Designing a minibinder against a bacterial YdhG-like domain-containing protein

The binder covered a mixed surface of this YdhG-like domain-containing protein, where strands bearing polar and charged side chains lay beside helices and loops rich in aromatic residues and methionines. All structures and binding effects here are model predictions, so experiments might show something different.

Target sequence: MASDFDQAFAQLKNVFARRLGHLAVSEDTPSIYSVSCRTPSPFPQHKGHAMWFGSVKKGKAYVSFHLMPLYMNPPLMSAVPPGLKKRMQGKTCFNFKTAPEPELLEQLGQLVEAAKKDWTLKKFL

Starting binder, 66 residues: RSAAEIEEVARLFRRVMREKGASDDITAAVEDILEEAREGSRTWRQKLLNFAVVFVNDPPLIERLN

The predicted pose of the binder on its target:
């Protein structure tokens, strides 16, 4: 029987996996699912490497969902719904101990699509 | 990547974040990435380079990560 952490990890991973589009999977293990852009970064300091877009990590205390565009885009951060905002408690990620409710998963999906549009406009993605 | 290399990067990144006054949220994210590195992640350098270029923009640190 899968643990609560395993179930949360799988569902959060699927938020990215169902919406990859032009994103690439850069790491896929039982405890880390990471996605990055395919397009070379416009920052010269990245020397043509693509940027990290987001990830899901099964940690000791919680399963975390990271979305790099939120760190970089105040309007996108302001648009995070209240239910998701409660999961951010002083962190730059969303933390879960159990499988997220379907409404939260839908909201994360919408946030991922908005983040993809933002980064496409910025030429990161 | 050796454990010594990861810890050297960790010390440098932490020092630069303190000097530049990085937020607690950015600091926490960097520590999560460093823990991924200790667990054998293949993507930790990409993620730290992302943060270094965007949030601290310290040329010696960026060079060390490249």
């Amino acid at each position: 029987m899968a643990s609560d952490f395993d179930q949360a990890f799988a569902q959060l991973k699927n938020v990215f996996a169902r919406r990859l589009g032009h994103l690439a999977v850069s790491e896929d293990t039982p405890s880390i699912y990471s996605v990055s852009c395919r397009t070379p970064s416009p920052f010269p300091q990245h020397k043509g490497h693509a940027m990290w877009f987001g990830s899901v990590k099964k940690g000791k205390a919680y399963v975390s969902f990271h979305l790099m565009p939120l760190y970089m885009n105040p309007p996108l951060m302001s648009a995070v719904p209240p239910g998701l905002k409660k999961r951010m408690q002083g962190k730059t990620c969303f933390n879960f101990k159990t499988a997220p409710e379907p409404e939260l998963l839908e909201q994360l999906g919408q946030l991922v699509e908005a983040a993809k549009k933002d980064w496409t406009l910025k030429k990161f993605l | 990547r050796s454990a010594a290399e990861i810890e050297e990067v960790a010390r440098l990144f932490r020092r630069v974040m303190r000097e530049k006054g990085a937020s607690d949220d950015i600091t926490a994210a960097v520590e999560d990435i460093l823990e991924e590195a200790r667990e054998g992640s293949r993507t930790w350098r990409q993620k730290l380079l992302n943060f270094a270029v965007v949030f601290v923009n310290d040329p010696p640190l960026i060079e060390r990560l490249n």

Binder helix 3 lay against target Phe43, Trp52, Met68 and Tyr71, helix 2 reached target Lys57 and Thr92, and the loop between them met target Glu27. Each trial mutated the parent, meaning the best binder so far, and was compared with it.

1. Lys47 to Ala, in helix 3, decreased predicted affinity. Both residues packed against target Trp52, but lysine's long hydrocarbon stem probably covered the ring better than a methyl group could. Lys47 stayed.

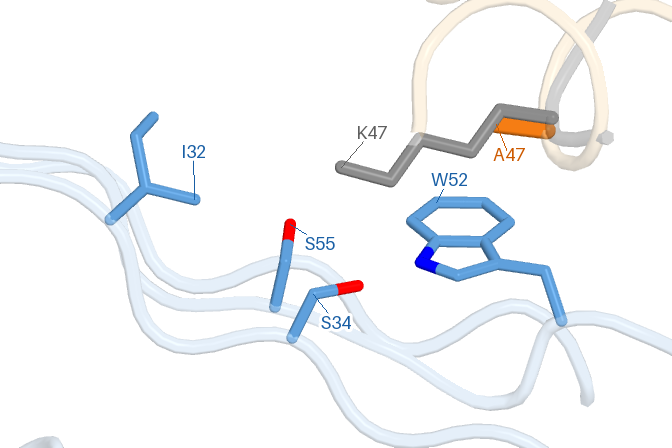
Lys47 to Ala, with the old side chain gray, the new one orange, and target Ile32, Ser34, Trp52 and Ser55 blue. Throughout, dashed lines are the polar contacts of just the one model drawn; the discussion ignores those that don't recur across predictions.

2. Ala28 to Val with Glu36 to Arg, both in helix 2, was predicted to be very harmful. Ala28 had only grazed target Lys91, while Glu36 had rested against target Ile32 and Lys57. The mutant could not be placed reliably and was dropped. Repulsion between arginine and target Lys57 is plausible, but neither mutation was tested alone.

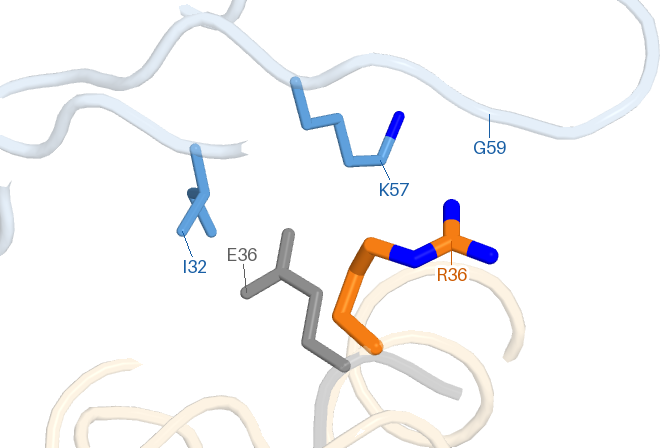
Glu36 to Arg, with target Ile32, Lys57 and Gly59.

3. Ala29 to Pro, in helix 2, left predicted affinity about the same. Alanine had brushed target Tyr71 and Thr92, and proline also brushed target His66. Proline often disrupts helices, yet this marginal position seemed to tolerate it. The parent was retained.

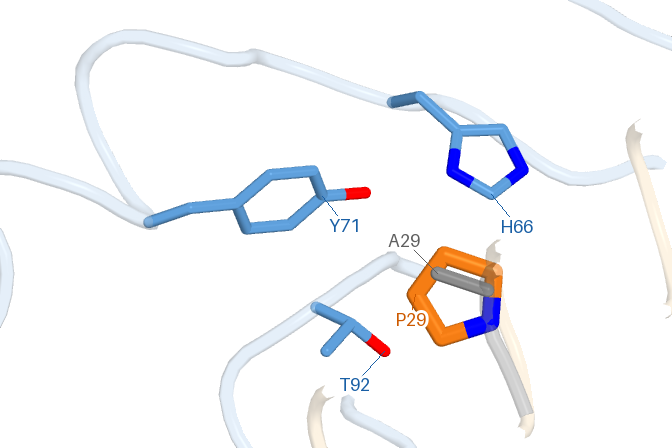
Ala29 to Pro, with target His66, Tyr71 and Thr92.

4. Glu36 to Val with Asn50 to Ile decreased predicted affinity and was discarded. Val36 still touched target Lys57, without a complementary charge, and lost target Ile32. In helix 3, Ile50 exchanged a hydrogen bond to the target Trp52 backbone for packing against target Met68 and Trp119. Either mutation could have been responsible.

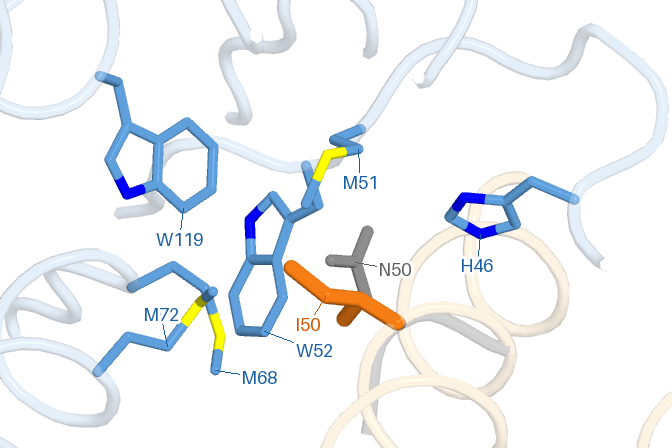
Asn50 to Ile, with target Met51, Trp52, Met68 and Trp119.

5. Ala29 to Ser was predicted to be harmless. The new hydroxyl hydrogen-bonded to target Thr92, while binder Asp25 shifted from target Lys91 and Thr92 to Gln89. Gains and losses may have cancelled, and Ala29 remained.

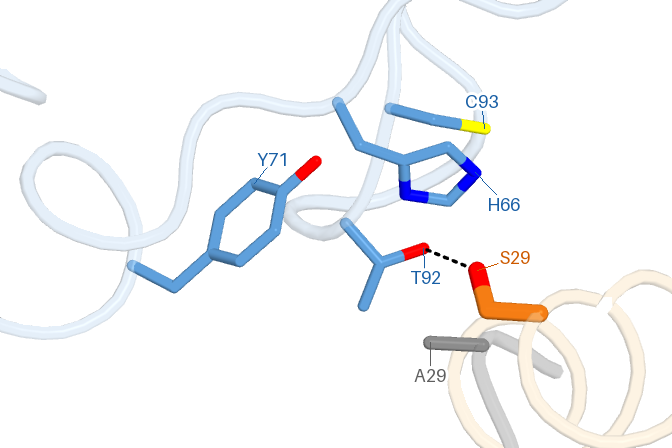
Ala29 to Ser, with target His66, Tyr71 and Thr92.

6. Ile26 to Val with Arg42 to Lys increased predicted affinity, and both were carried forward. In helix 2, Val26 gave up a faint contact with target Thr92, while loop residue 42 kept its backbone hydrogen bond to target Glu27. Elsewhere, binder Asp25 and Asn57 gained hydrogen bonds to target Thr92 and Gln45, respectively, and binder Ala29 settled against target Tyr71. The benefit may have been indirect, and this trial could not apportion it.

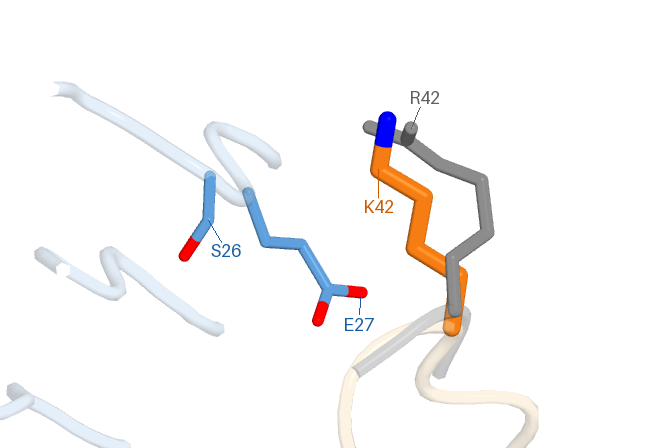
Arg42 to Lys, with target Ser26 and Glu27.

7. Glu36 to Lys with Lys47 to Gln sharply decreased predicted affinity, so the parent stood. Gln47 hydrogen-bonded to target Ser34, Ser55 and Lys57. However, Lys36 placed a positive charge beside target Lys57, which lost its salt bridge to binder Glu39. Repulsion would fit trial 2 as well, although both trials involved a second mutation.

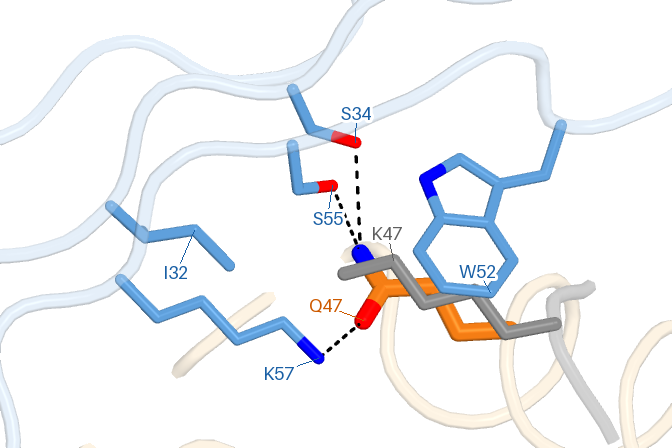
Lys47 to Gln, with target Ser34, Trp52, Ser55 and Lys57.

8. Asn66 to Gln, at the binder's C-terminus, was predicted to be helpful and joined the parent. Both amides hydrogen-bonded to the target Gln45 backbone and lay against target Lys47. The extra methylene may have eased the reach, but the contacts did not explain the gain.

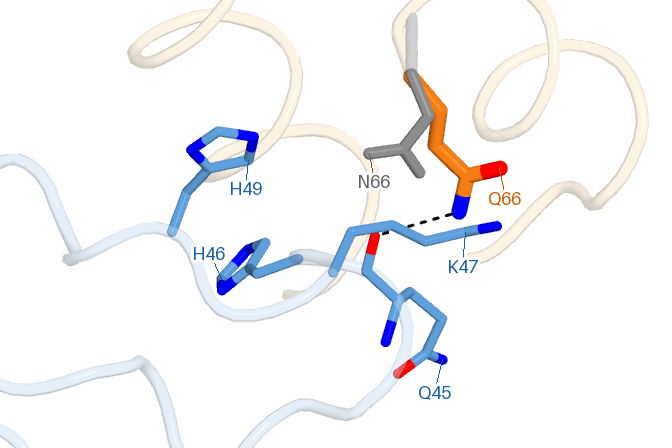
Asn66 to Gln, with target Gln45, Lys47 and His49.

9. Returning Lys42 to Arg decreased predicted affinity. The backbone bond to target Glu27 persisted, although binder Asp25 lost its hydrogen bond to target Thr92. This reversal isolated one mutation from trial 6 and showed that lysine mattered in itself, for no evident local reason. Lys42 was kept.

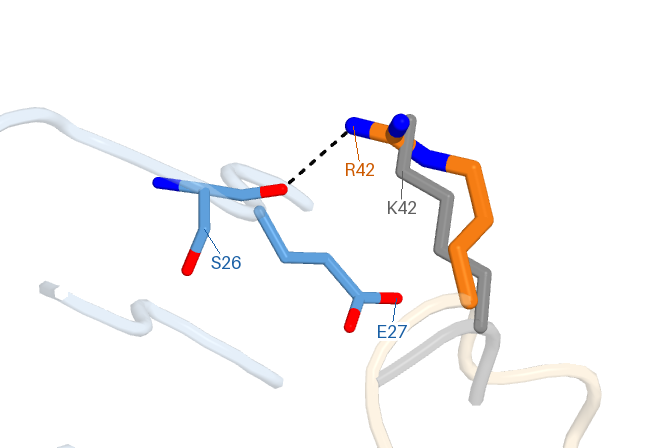
Lys42 to Arg, with target Ser26 and Glu27.

10. Asn50 to Met was predicted to be strongly harmful and was set aside. Methionine packed widely, against target His46, Met51, Trp52, Met68 and Trp119, but lost asparagine's hydrogen bonds to target His46 and the Trp52 backbone. As with isoleucine, nonpolar bulk seemed a poor substitute for a backbone partner.

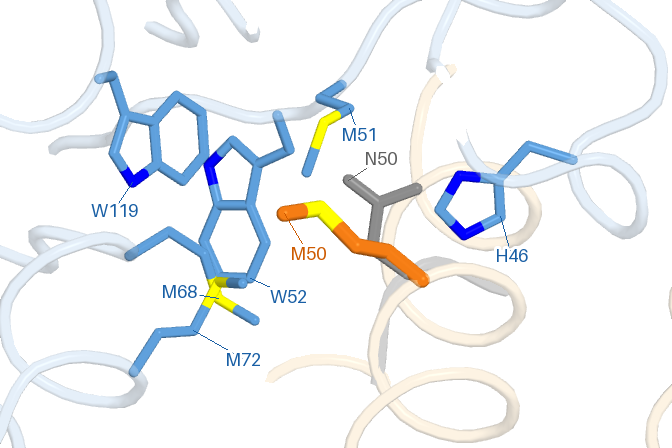
Asn50 to Met, with target His46, Met51, Trp52, Met68 and Trp119.

11. With Asp25 to Leu, in helix 2, predicted affinity decreased. Leucine lay against target Tyr71 and Thr92 but could not accept a hydrogen bond from the threonine, which probably outweighed the added packing. Asp25 stayed.

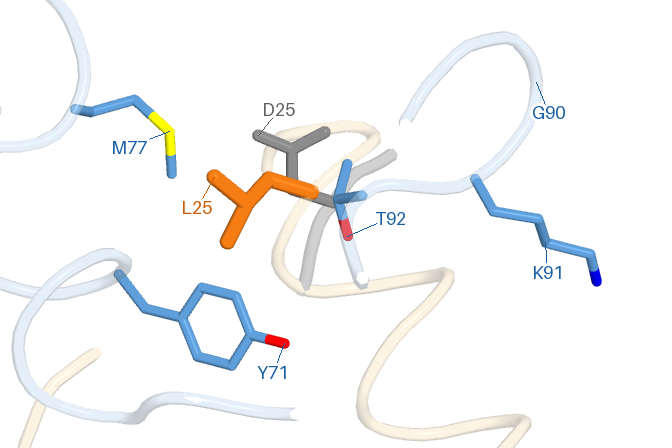
Asp25 to Leu, with target Tyr71, Lys91 and Thr92.

12. Asn50 to Ser increased predicted affinity and gave a new parent. Serine kept the hydrogen bond to the target Trp52 backbone, lost the one to target His46, and touched target Met68. Binder Leu49 and Gln66 now reached target His49, and binder Phe55 reached target Met72. A smaller polar residue may have let helix 3 seat more closely.

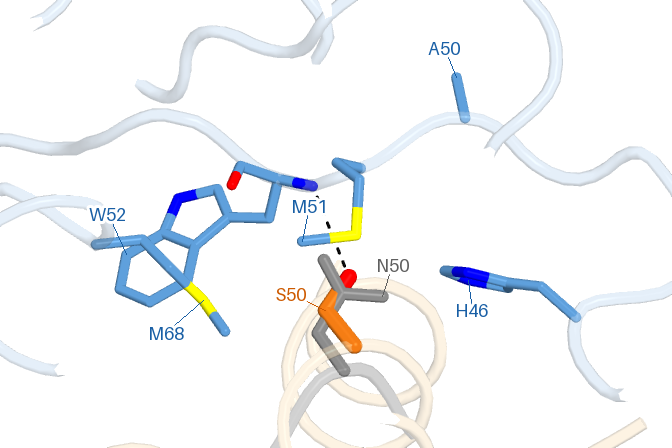
Asn50 to Ser, with target His46, Trp52 and Met68.

13. Ala29 to Gly with Phe51 to Tyr greatly decreased predicted affinity, and neither was kept. Both positions lost contact with target Tyr71, though Tyr51, in helix 3, still met target Trp52 and Met68. Glycine can destabilize a helix and a hydroxyl is costly to bury, so either might have contributed.

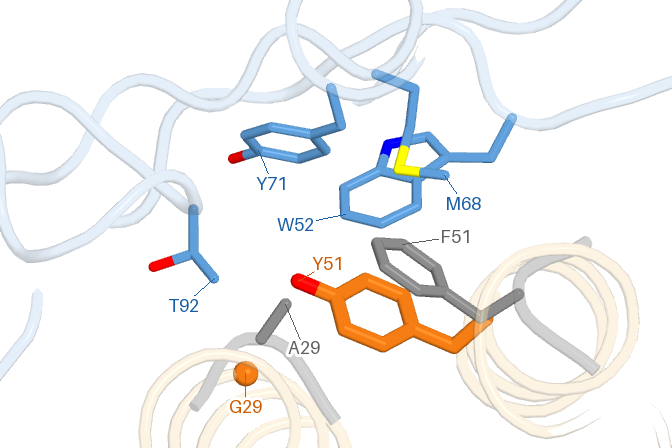
Phe51 to Tyr and Ala29 to Gly, with target Trp52, Met68, Tyr71 and Thr92.

14. Asp25 to Ser with Ser50 to Asn was predicted to be very harmful, leaving the parent unchanged. Ser25 touched target Thr92 without hydrogen-bonding to it. Asn50 regained its bond to target His46, but binder Leu49 lost target His49, and binder Asp32 lost a salt bridge to target Lys91. The result agreed with trials 11 and 12, though each mutation's share was unknown.

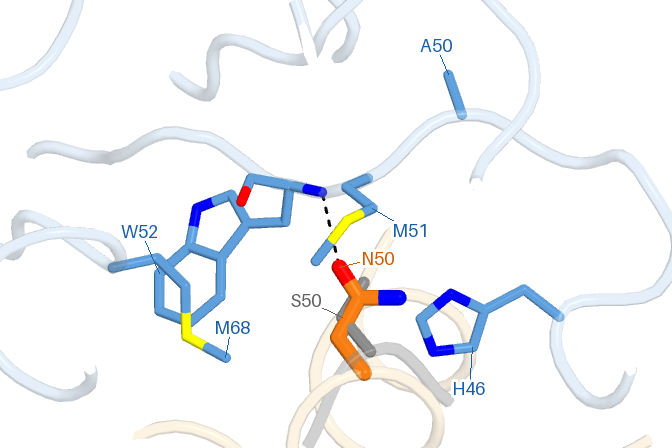
Ser50 to Asn, with target His46, Met51 and Trp52.

15. Val54 to Phe, in helix 3, brought a large decrease in predicted affinity and was rejected. Valine had nestled among target Phe43, Met51, Met68 and Met72, whereas the ring traded target Met68 for His46. Helix 2 contacts also shifted, suggesting that an oversized side chain had displaced the binder.

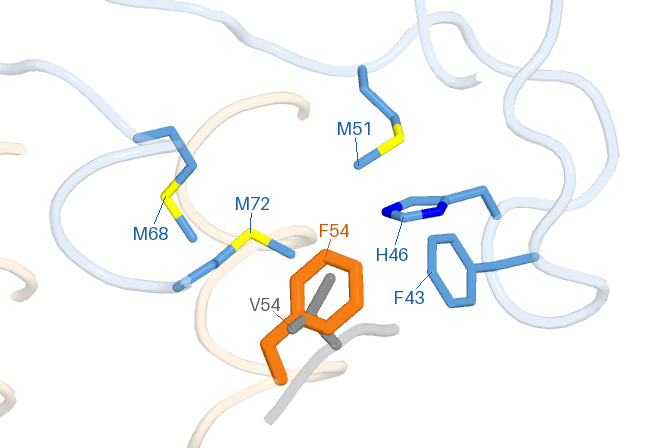
Val54 to Phe, with target Phe43, His46, Met51, Met68 and Met72.

16. Thr43 to Ser, in the loop before helix 3, left predicted affinity essentially unchanged. Serine preserved the backbone and side-chain hydrogen bonds to target Glu27 but lost packing against target Ser26, so threonine's methyl appeared dispensable. The parent was retained.

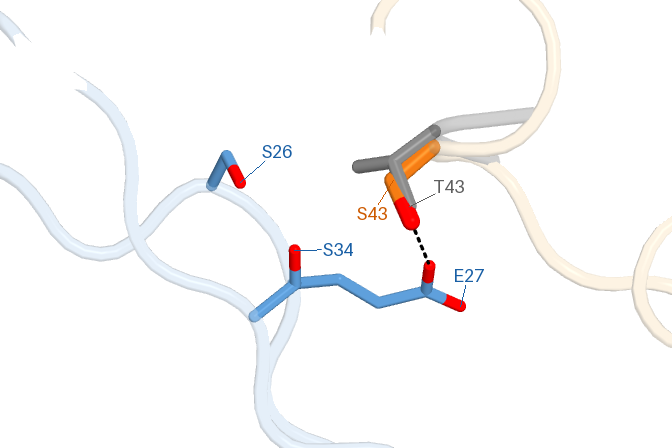
Thr43 to Ser, with target Ser26, Glu27 and Ser34.

The best design came from trial 12 and carried Ile26 to Val, Arg42 to Lys, Asn50 to Ser and Asn66 to Gln. Its predicted affinity was far above that of the starting binder, and its interface was modelled with confidence.

Final binder: RSAAEIEEVARLFRRVMREKGASDDVTAAVEDILEEAREGSKTWRQKLLSFAVVFVNDPPLIERLQ

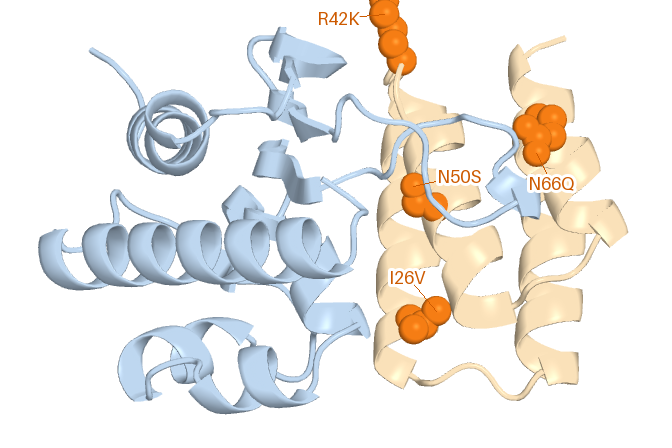
The final complex, with the target pale blue, the binder pale orange and the side chains that differ from the start as orange spheres.

The predictions favored an interface centered on binder helix 3, with Phe51, a compact Val54 and Phe55 covering the target's aromatic and methionine patch, and a long Lys47 against target Trp52. Binder position 50 did best with a small polar residue bonded to the target Trp52 backbone. Around this core, the best design paired acidic Asp25, Asp32 and Glu39 with target Thr92, Lys91 and Lys57, respectively, kept Glu36 beside target Lys57, and offered target Glu27 hydroxyls at binder positions 41 and 43. Binder Lys42 and Gln66 were preferred for less clear reasons. The predictions disfavored extra bulk at binder positions 50 and 54, removal of the acid at 25 and, on evidence from paired mutations only, positive charge at 36.